Editing a nanobody against a putative phage metallopeptidase

A tryptophan on a beta strand, with an arginine and a glutamate nearby, marks this site on a bacterial protein containing a putative phage metallopeptidase domain. The binder is a nanobody (VHH). Every structure and change in binding here comes from prediction, not measurement.

Target sequence: MDVEPAPDIKKIMRHVLTRTPFDHVKASQITCMRSKGAKSRAYARIWSFPKIWQKALSHPPHYIIEVLAHHFDKLSDDDKIRTVIHELMHIPKNFSGALVPHRGRYHRIDRKTVEKMFQVYCANSKSQAPSIKQTKKFPMSNVQNFLNF

Starting nanobody: AVQLQASGGGFVQPGGSLRLSCAASGFTLSGYLVGWFRQAPGKEREFVSAIIFRFGITYYADSVKGRFTISRDNSKNTVYLQMNSLRAEDTATYYCARVRLYSSDGGYPRPSELVWGQGTQVTVSS

Predicted structure:
């Protein structure tokens, strides 16, 4: 399994952050990586730096978004954006280095909540650049069911 | 048994080099952050260097930056600390430790705890 920086994912993430209410997310404290040859069927995952090591290293919270190239690179542009949104939803409002689970007492990260945030992204993109269309003809990947853990 | 084994310590003159190893058995390091810490007599244990095993992302204490290099070997499930330009103040017992990273595909995150290996002595003296 090979890993490498993913500057393309970093660009997607920054673009998403300017068009969504992820105001708590500090892009400079997120590393984006691509892995090749991983056996997981996931499109992406997010990793976090535990609190005990933040204290030991005297470093701020840090997150790593990993895309699994074999599955992620085949996604449509819209599904790539949805996937990045899904991983960002794991970042808590206090940006602490913790991870928000898919289901909790006060939240859910599923197909519906990801799609709601994607629609916010799309709406805020219309006034600035050629919009990403939300039509039935826009490629919708079968992998949307994967995002509904 | 699940173990971290630190080795490679010894006696060296100032300006010399040593390479420490931290080998894991009974588990794989792929989901872990692995670090080196050191403790001189009468002092508290201090951070030296760390690596995120899966991604090869490294961290260094200011006192060792430019002199020490942390690396990993996936095939040997081992982390190395190459220590160059050694100084008397590097004299300490060196410990490796690990902590599991939280990940979104690992289920509900659990509280992480630091797990220590046995120490290896490094002595830098004329």

Numbering runs sequentially along each chain rather than following an antibody scheme. At the start, the binder's CDR2 and CDR3 loops both meet that tryptophan, W47, while CDR1 and the framework help cover the target's hydrophobic F49, W53 and L57. All edits are to the binder, and each trial is compared with the best design so far.

Q: What happens with Y59I in CDR2 and L101Y in CDR3?

A: The pair is predicted to diminish binding and is dropped. Isoleucine keeps the tyrosine's contacts with target F49 and L57 but no longer reaches H59. Y101 adds target S48 and I64 to W47 and F49, while binder A50 loses target W53. The losses may outweigh the gains, though neither edit can be singled out.

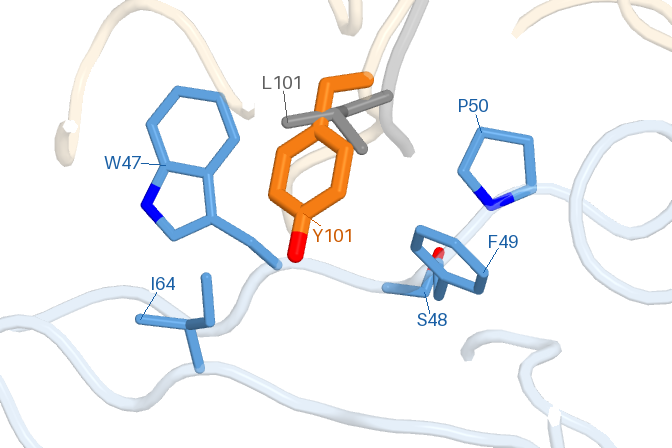
L101Y among target W47, S48, F49, P50 and I64, with the old side chain gray, the new one orange and the target's residues blue. Only one of the repeated predictions is pictured each time, with dashes for its possible hydrogen bonds; the text goes by what most predictions agree on, which may be fewer bonds.

Q: How do I52F in CDR2 and L114D in CDR3 fare?

A: Predicted affinity is far lower, so the starting design stays. Binder I52 lay against target F49 and I64, and L114 against target W53. The edited nanobody cannot be placed reliably, leaving its contacts unknown. Phenylalanine may crowd its space, and a charged aspartate may be a poor neighbour for tryptophan.

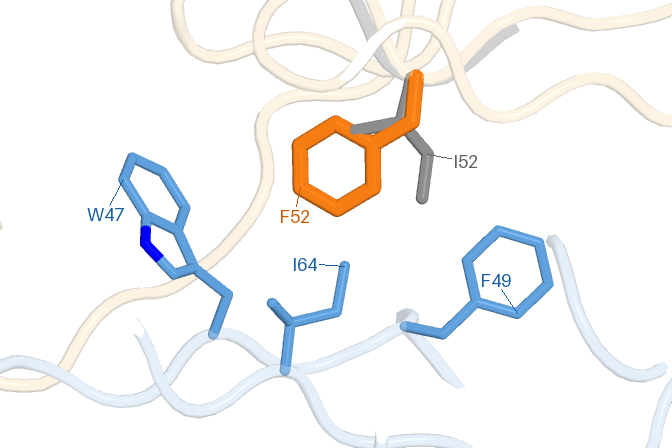
I52F with target W47, F49 and I64.

Q: What does L33V do in CDR1?

A: Predicted binding is essentially unchanged, and leucine is retained. The shorter valine still touches target W53 but gives up F49, which suggests that this position's contact with F49 is dispensable.

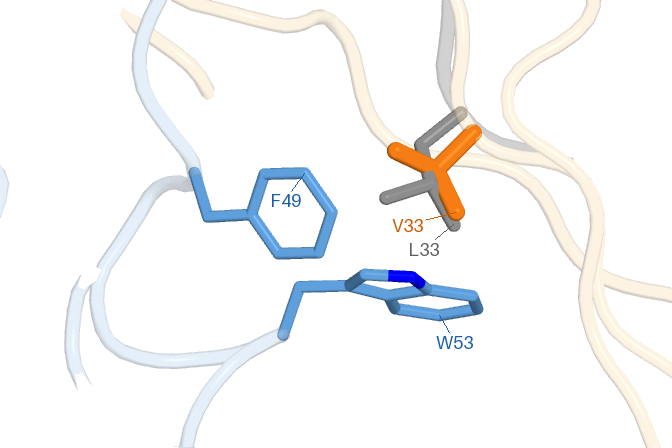
L33V beside target F49 and W53.

Q: What follows from I52W and F55K, both in CDR2?

A: This design is predicted to bind much worse and is set aside. No dependable model of the complex emerges. Tryptophan may be too large for isoleucine's place by target F49 and I64. Lysine, meanwhile, replaces a ring that nestled among target V3, M33, W47, I64 and E66, a mostly nonpolar patch that may resist a charge despite its glutamate.

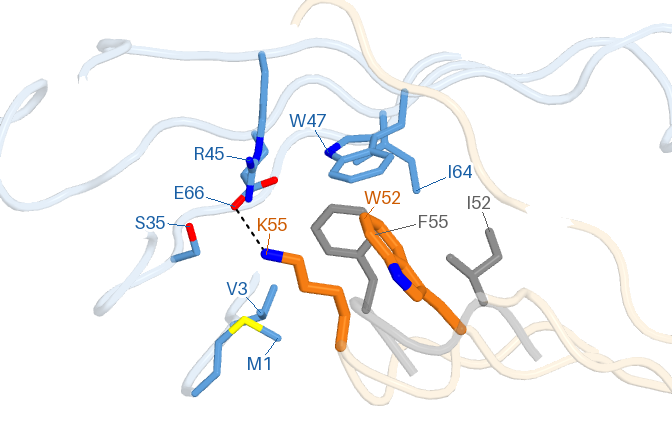
F55K and I52W with target residues including V3, W47, I64 and E66.

Q: How does binding respond to G31N in CDR1 with I52V in CDR2?

A: The edits are predicted to boost binding, and both carry forward. Glycine only grazed target W47, whereas asparagine supplies a side chain that rests against it. Valine keeps isoleucine's contacts with target F49 and I64 using less bulk. Elsewhere, binder I57 gains target M33, and binder Y102 loses target L99. Fuller coverage of W47, an easier fit for CDR2, or both could be responsible.

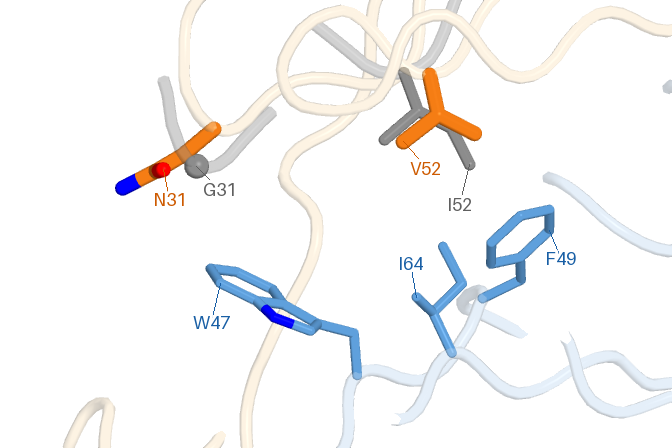
I52V and G31N near target W47, F49 and I64.

Q: What is the effect of P109G in CDR3?

A: Predicted affinity is higher, making this the best design so far. Neither proline nor glycine makes lasting contact with the target, but neighbouring binder Y108 now reaches target L99. Glycine allows backbone shapes that proline forbids, so the loop may settle more comfortably.

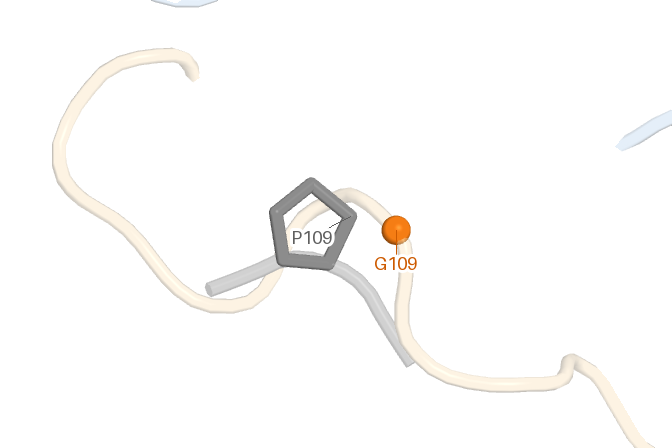
P109G, with no target residue close enough to be drawn.

Q: What comes of F55I in CDR2 together with L114Y in CDR3?

A: Predicted affinity is sharply lower, and neither edit is kept. F55 occupied the patch around target M33, W47 and I64, while L114 met the target's helical I52 and W53. The new placement is too uncertain to interpret. Isoleucine may fill the patch less well than a flat ring, or tyrosine may crowd the helix.

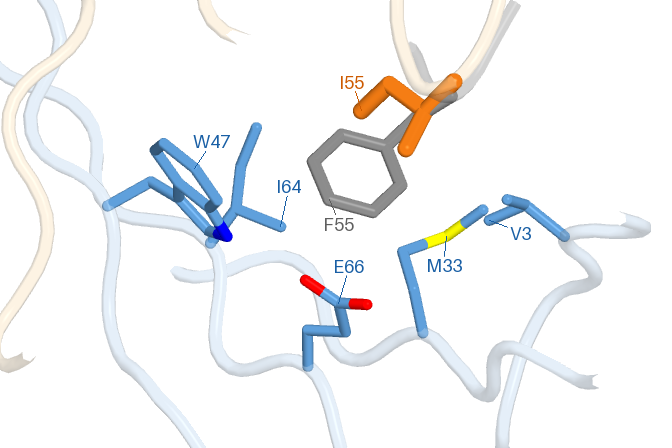
F55I amid target V3, M33, W47, I64 and E66.

Q: What if two arginines are replaced, through R54I in CDR2 and R100S in CDR3?

A: The pair is predicted to diminish binding greatly, so both arginines stay. R54 lay along target M1 and W47 and formed a salt bridge with E66, and isoleucine retains only M1. Position 100 merely brushes target P50 either way. The losses at 54 are the likelier cause, suggesting that arginine is useful there even near the like charge of target R45, though the edit is not isolated.

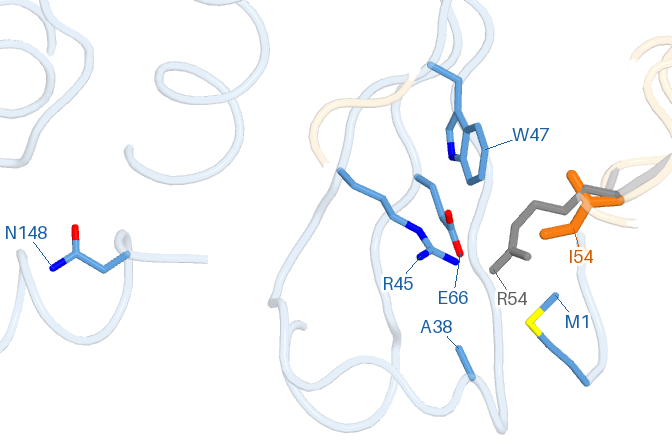
R54I with target residues including M1, R45, W47 and E66.

Q: How do the adjacent CDR3 edits Y102F and S103W turn out?

A: The design is predicted to bind worse and is discarded. F102 makes a backbone hydrogen bond with target S48, which Y102 only skims in the best design so far. W103 keeps serine's contact with target W47 and extends to R45, while binder D105 loses its contact and salt bridge with that arginine. The large ring may displace the charge pair.

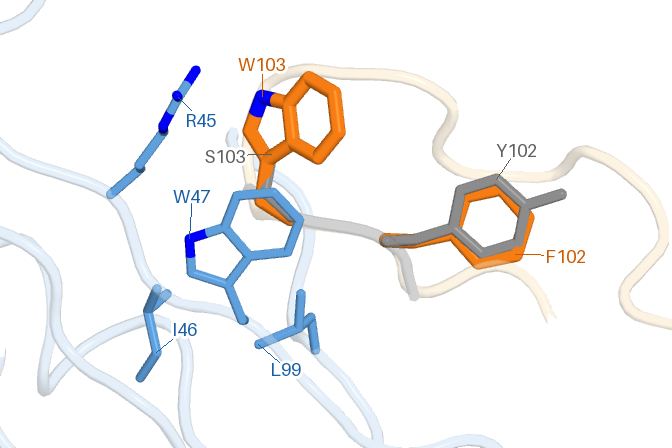
Y102F and S103W alongside target R45, I46, W47 and L99.

Q: What does A97L do at the base of CDR3?

A: Predicted affinity is lower, and alanine remains. Leucine presses against target W53, which alanine hardly reached, while binder L33 loses a contact with target P50. Added nonpolar contact would ordinarily help, so the contacts offer no clear explanation.

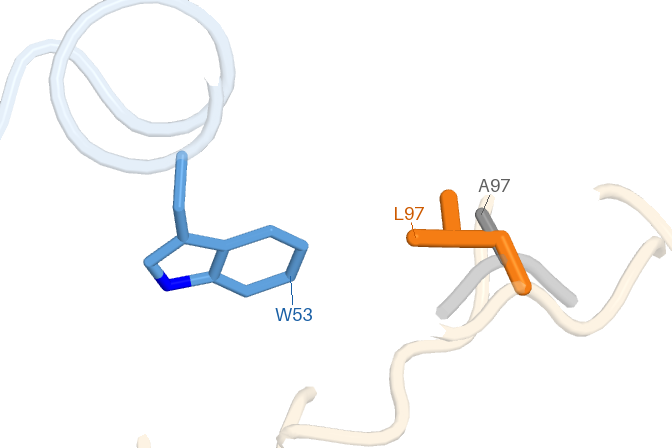
A97L next to target W53.

Q: And S112L, further along CDR3?

A: This edit is predicted to diminish binding and is not kept. Leucine touches target P50 just as serine did. Binder F37 gains target W53, and binder L33 again loses P50. These shifts do not settle the cause, but the larger side chain finds no new partner.

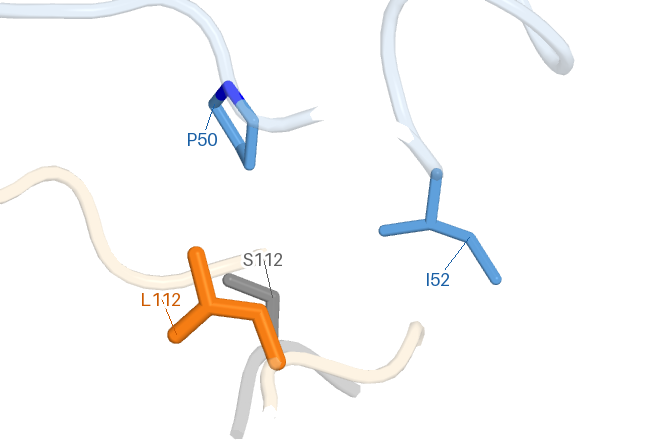
S112L with the target's P50 and I52.

Q: What happens when S103Y is made alone in CDR3?

A: The nanobody is predicted to bind worse, so serine stays. Like tryptophan before it, tyrosine touches target R45 as well as W47, and binder D105 loses its salt bridge to R45. A new hydrogen bond from D105 to target H102 apparently does not compensate. Both trials suggest that a small residue at 103 leaves room for the charge pair.

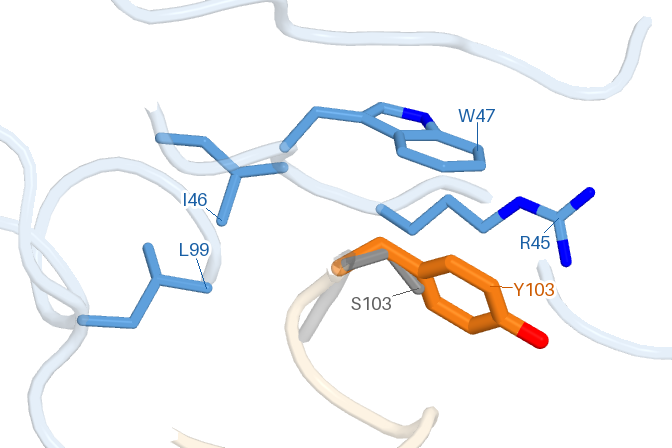
S103Y beside target R45, I46, W47 and L99.

Q: How do L101M and Y108H, both in CDR3, affect binding?

A: Together they are predicted to boost binding, and they join the best design so far. Methionine keeps leucine's contact with target W47 but not F49, and histidine meets target L99 and P101 as tyrosine did. A flexible chain or a smaller ring may fit more easily, but the contacts do not explain the gain. Binder I57 loses target I64, and binder L33 loses target P50 here too, making that loss a weak explanation for earlier setbacks.

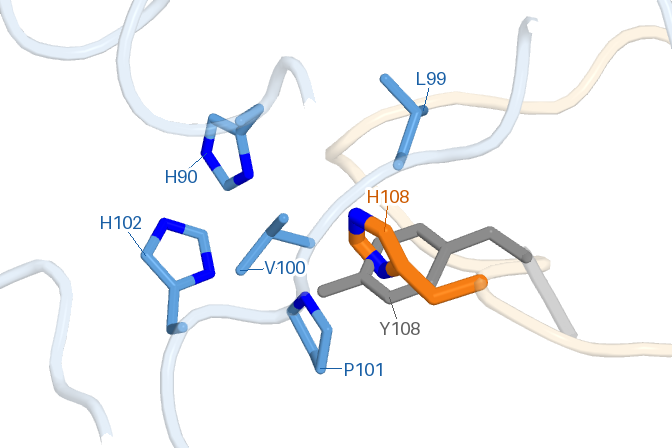
Y108H among target H90, L99, V100, P101 and H102.

Q: What results from R100W with S112M in CDR3?

A: Predicted affinity is much lower, and both edits are dropped. Tryptophan, like arginine, scarcely meets target P50. Methionine gives up serine's contact with P50 and only grazes the target's I52. Despite gains elsewhere, including a hydrogen bond from binder S104 to target E87, binder Y102 and H108 both lose target L99, and Y102 also loses P50. The edits may shift how CDR3 sits.

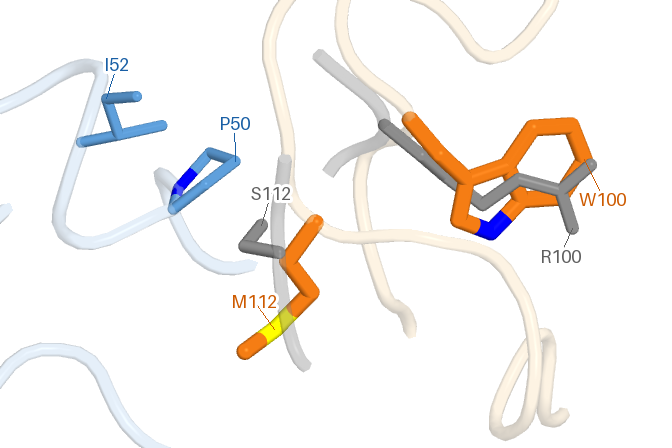
S112M and R100W near the target's P50 and I52.

Q: What about Y59L in CDR2 with S104R in CDR3?

A: This design is predicted to bind far worse and is not adopted. Leucine keeps target F49 but loses L57 and H59. Arginine preserves the backbone-to-backbone hydrogen bond with target I46 and the contact with H90, but lacks the bond that serine's hydroxyl made to the I46 backbone. Binder D105 also loses its salt bridge, and binder Y102 loses target P50 and L99. Either edit could account for the drop.

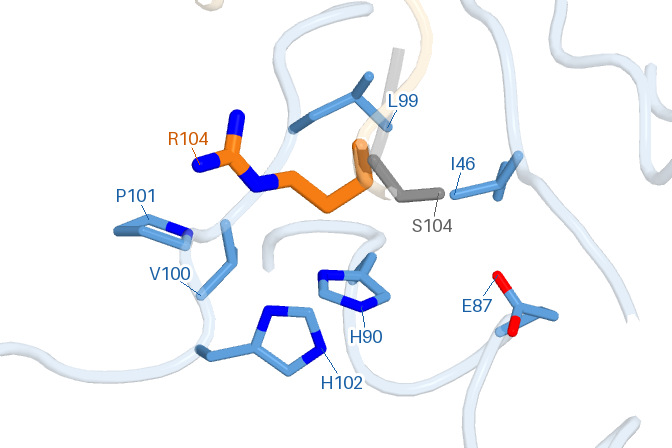
S104R with target residues including I46, E87, H90 and H102.

The best design overall carries G31N, I52V, L101M, Y108H and P109G. It is predicted to bind far better than the start, and its interface is modelled with confidence.

Final nanobody: AVQLQASGGGFVQPGGSLRLSCAASGFTLSNYLVGWFRQAPGKEREFVSAIVFRFGITYYADSVKGRFTISRDNSKNTVYLQMNSLRAEDTATYYCARVRMYSSDGGHGRPSELVWGQGTQVTVSS

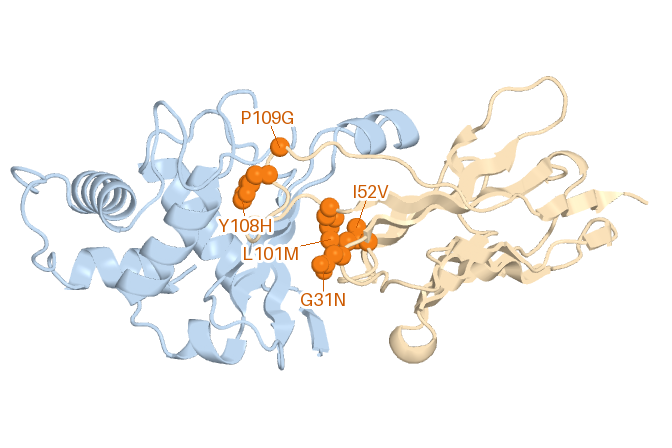
The whole final complex, with the target pale blue, the binder pale orange and side chains that differ from the start as orange spheres.

The predictions favor a binder that surrounds target W47, here with N31, R54, F55, M101 and S103. In CDR2 they favor a compact nonpolar residue at 52, arginine at 54 to pair with target E66, phenylalanine at 55, and tyrosine at 59 to span target F49, L57 and H59. Aliphatic side chains at binder 33, 99 and 114 cover target W53. In CDR3, the backbones at 102 and 104 bond to the target's strand, with a small residue at 103, serine at 104 and aspartate at 105 for target R45. Histidine at 108 meets the target's L99 and P101, and flexible glycine suits 109.

The predictions disfavor large rings at binder 52 and 103, extra bulk at 97 and 112, shorter side chains at 59, and charges in place of F55 or L114. Many of these preferences come from paired edits, so they are less certain than those isolated at 97, 103, 109 and 112.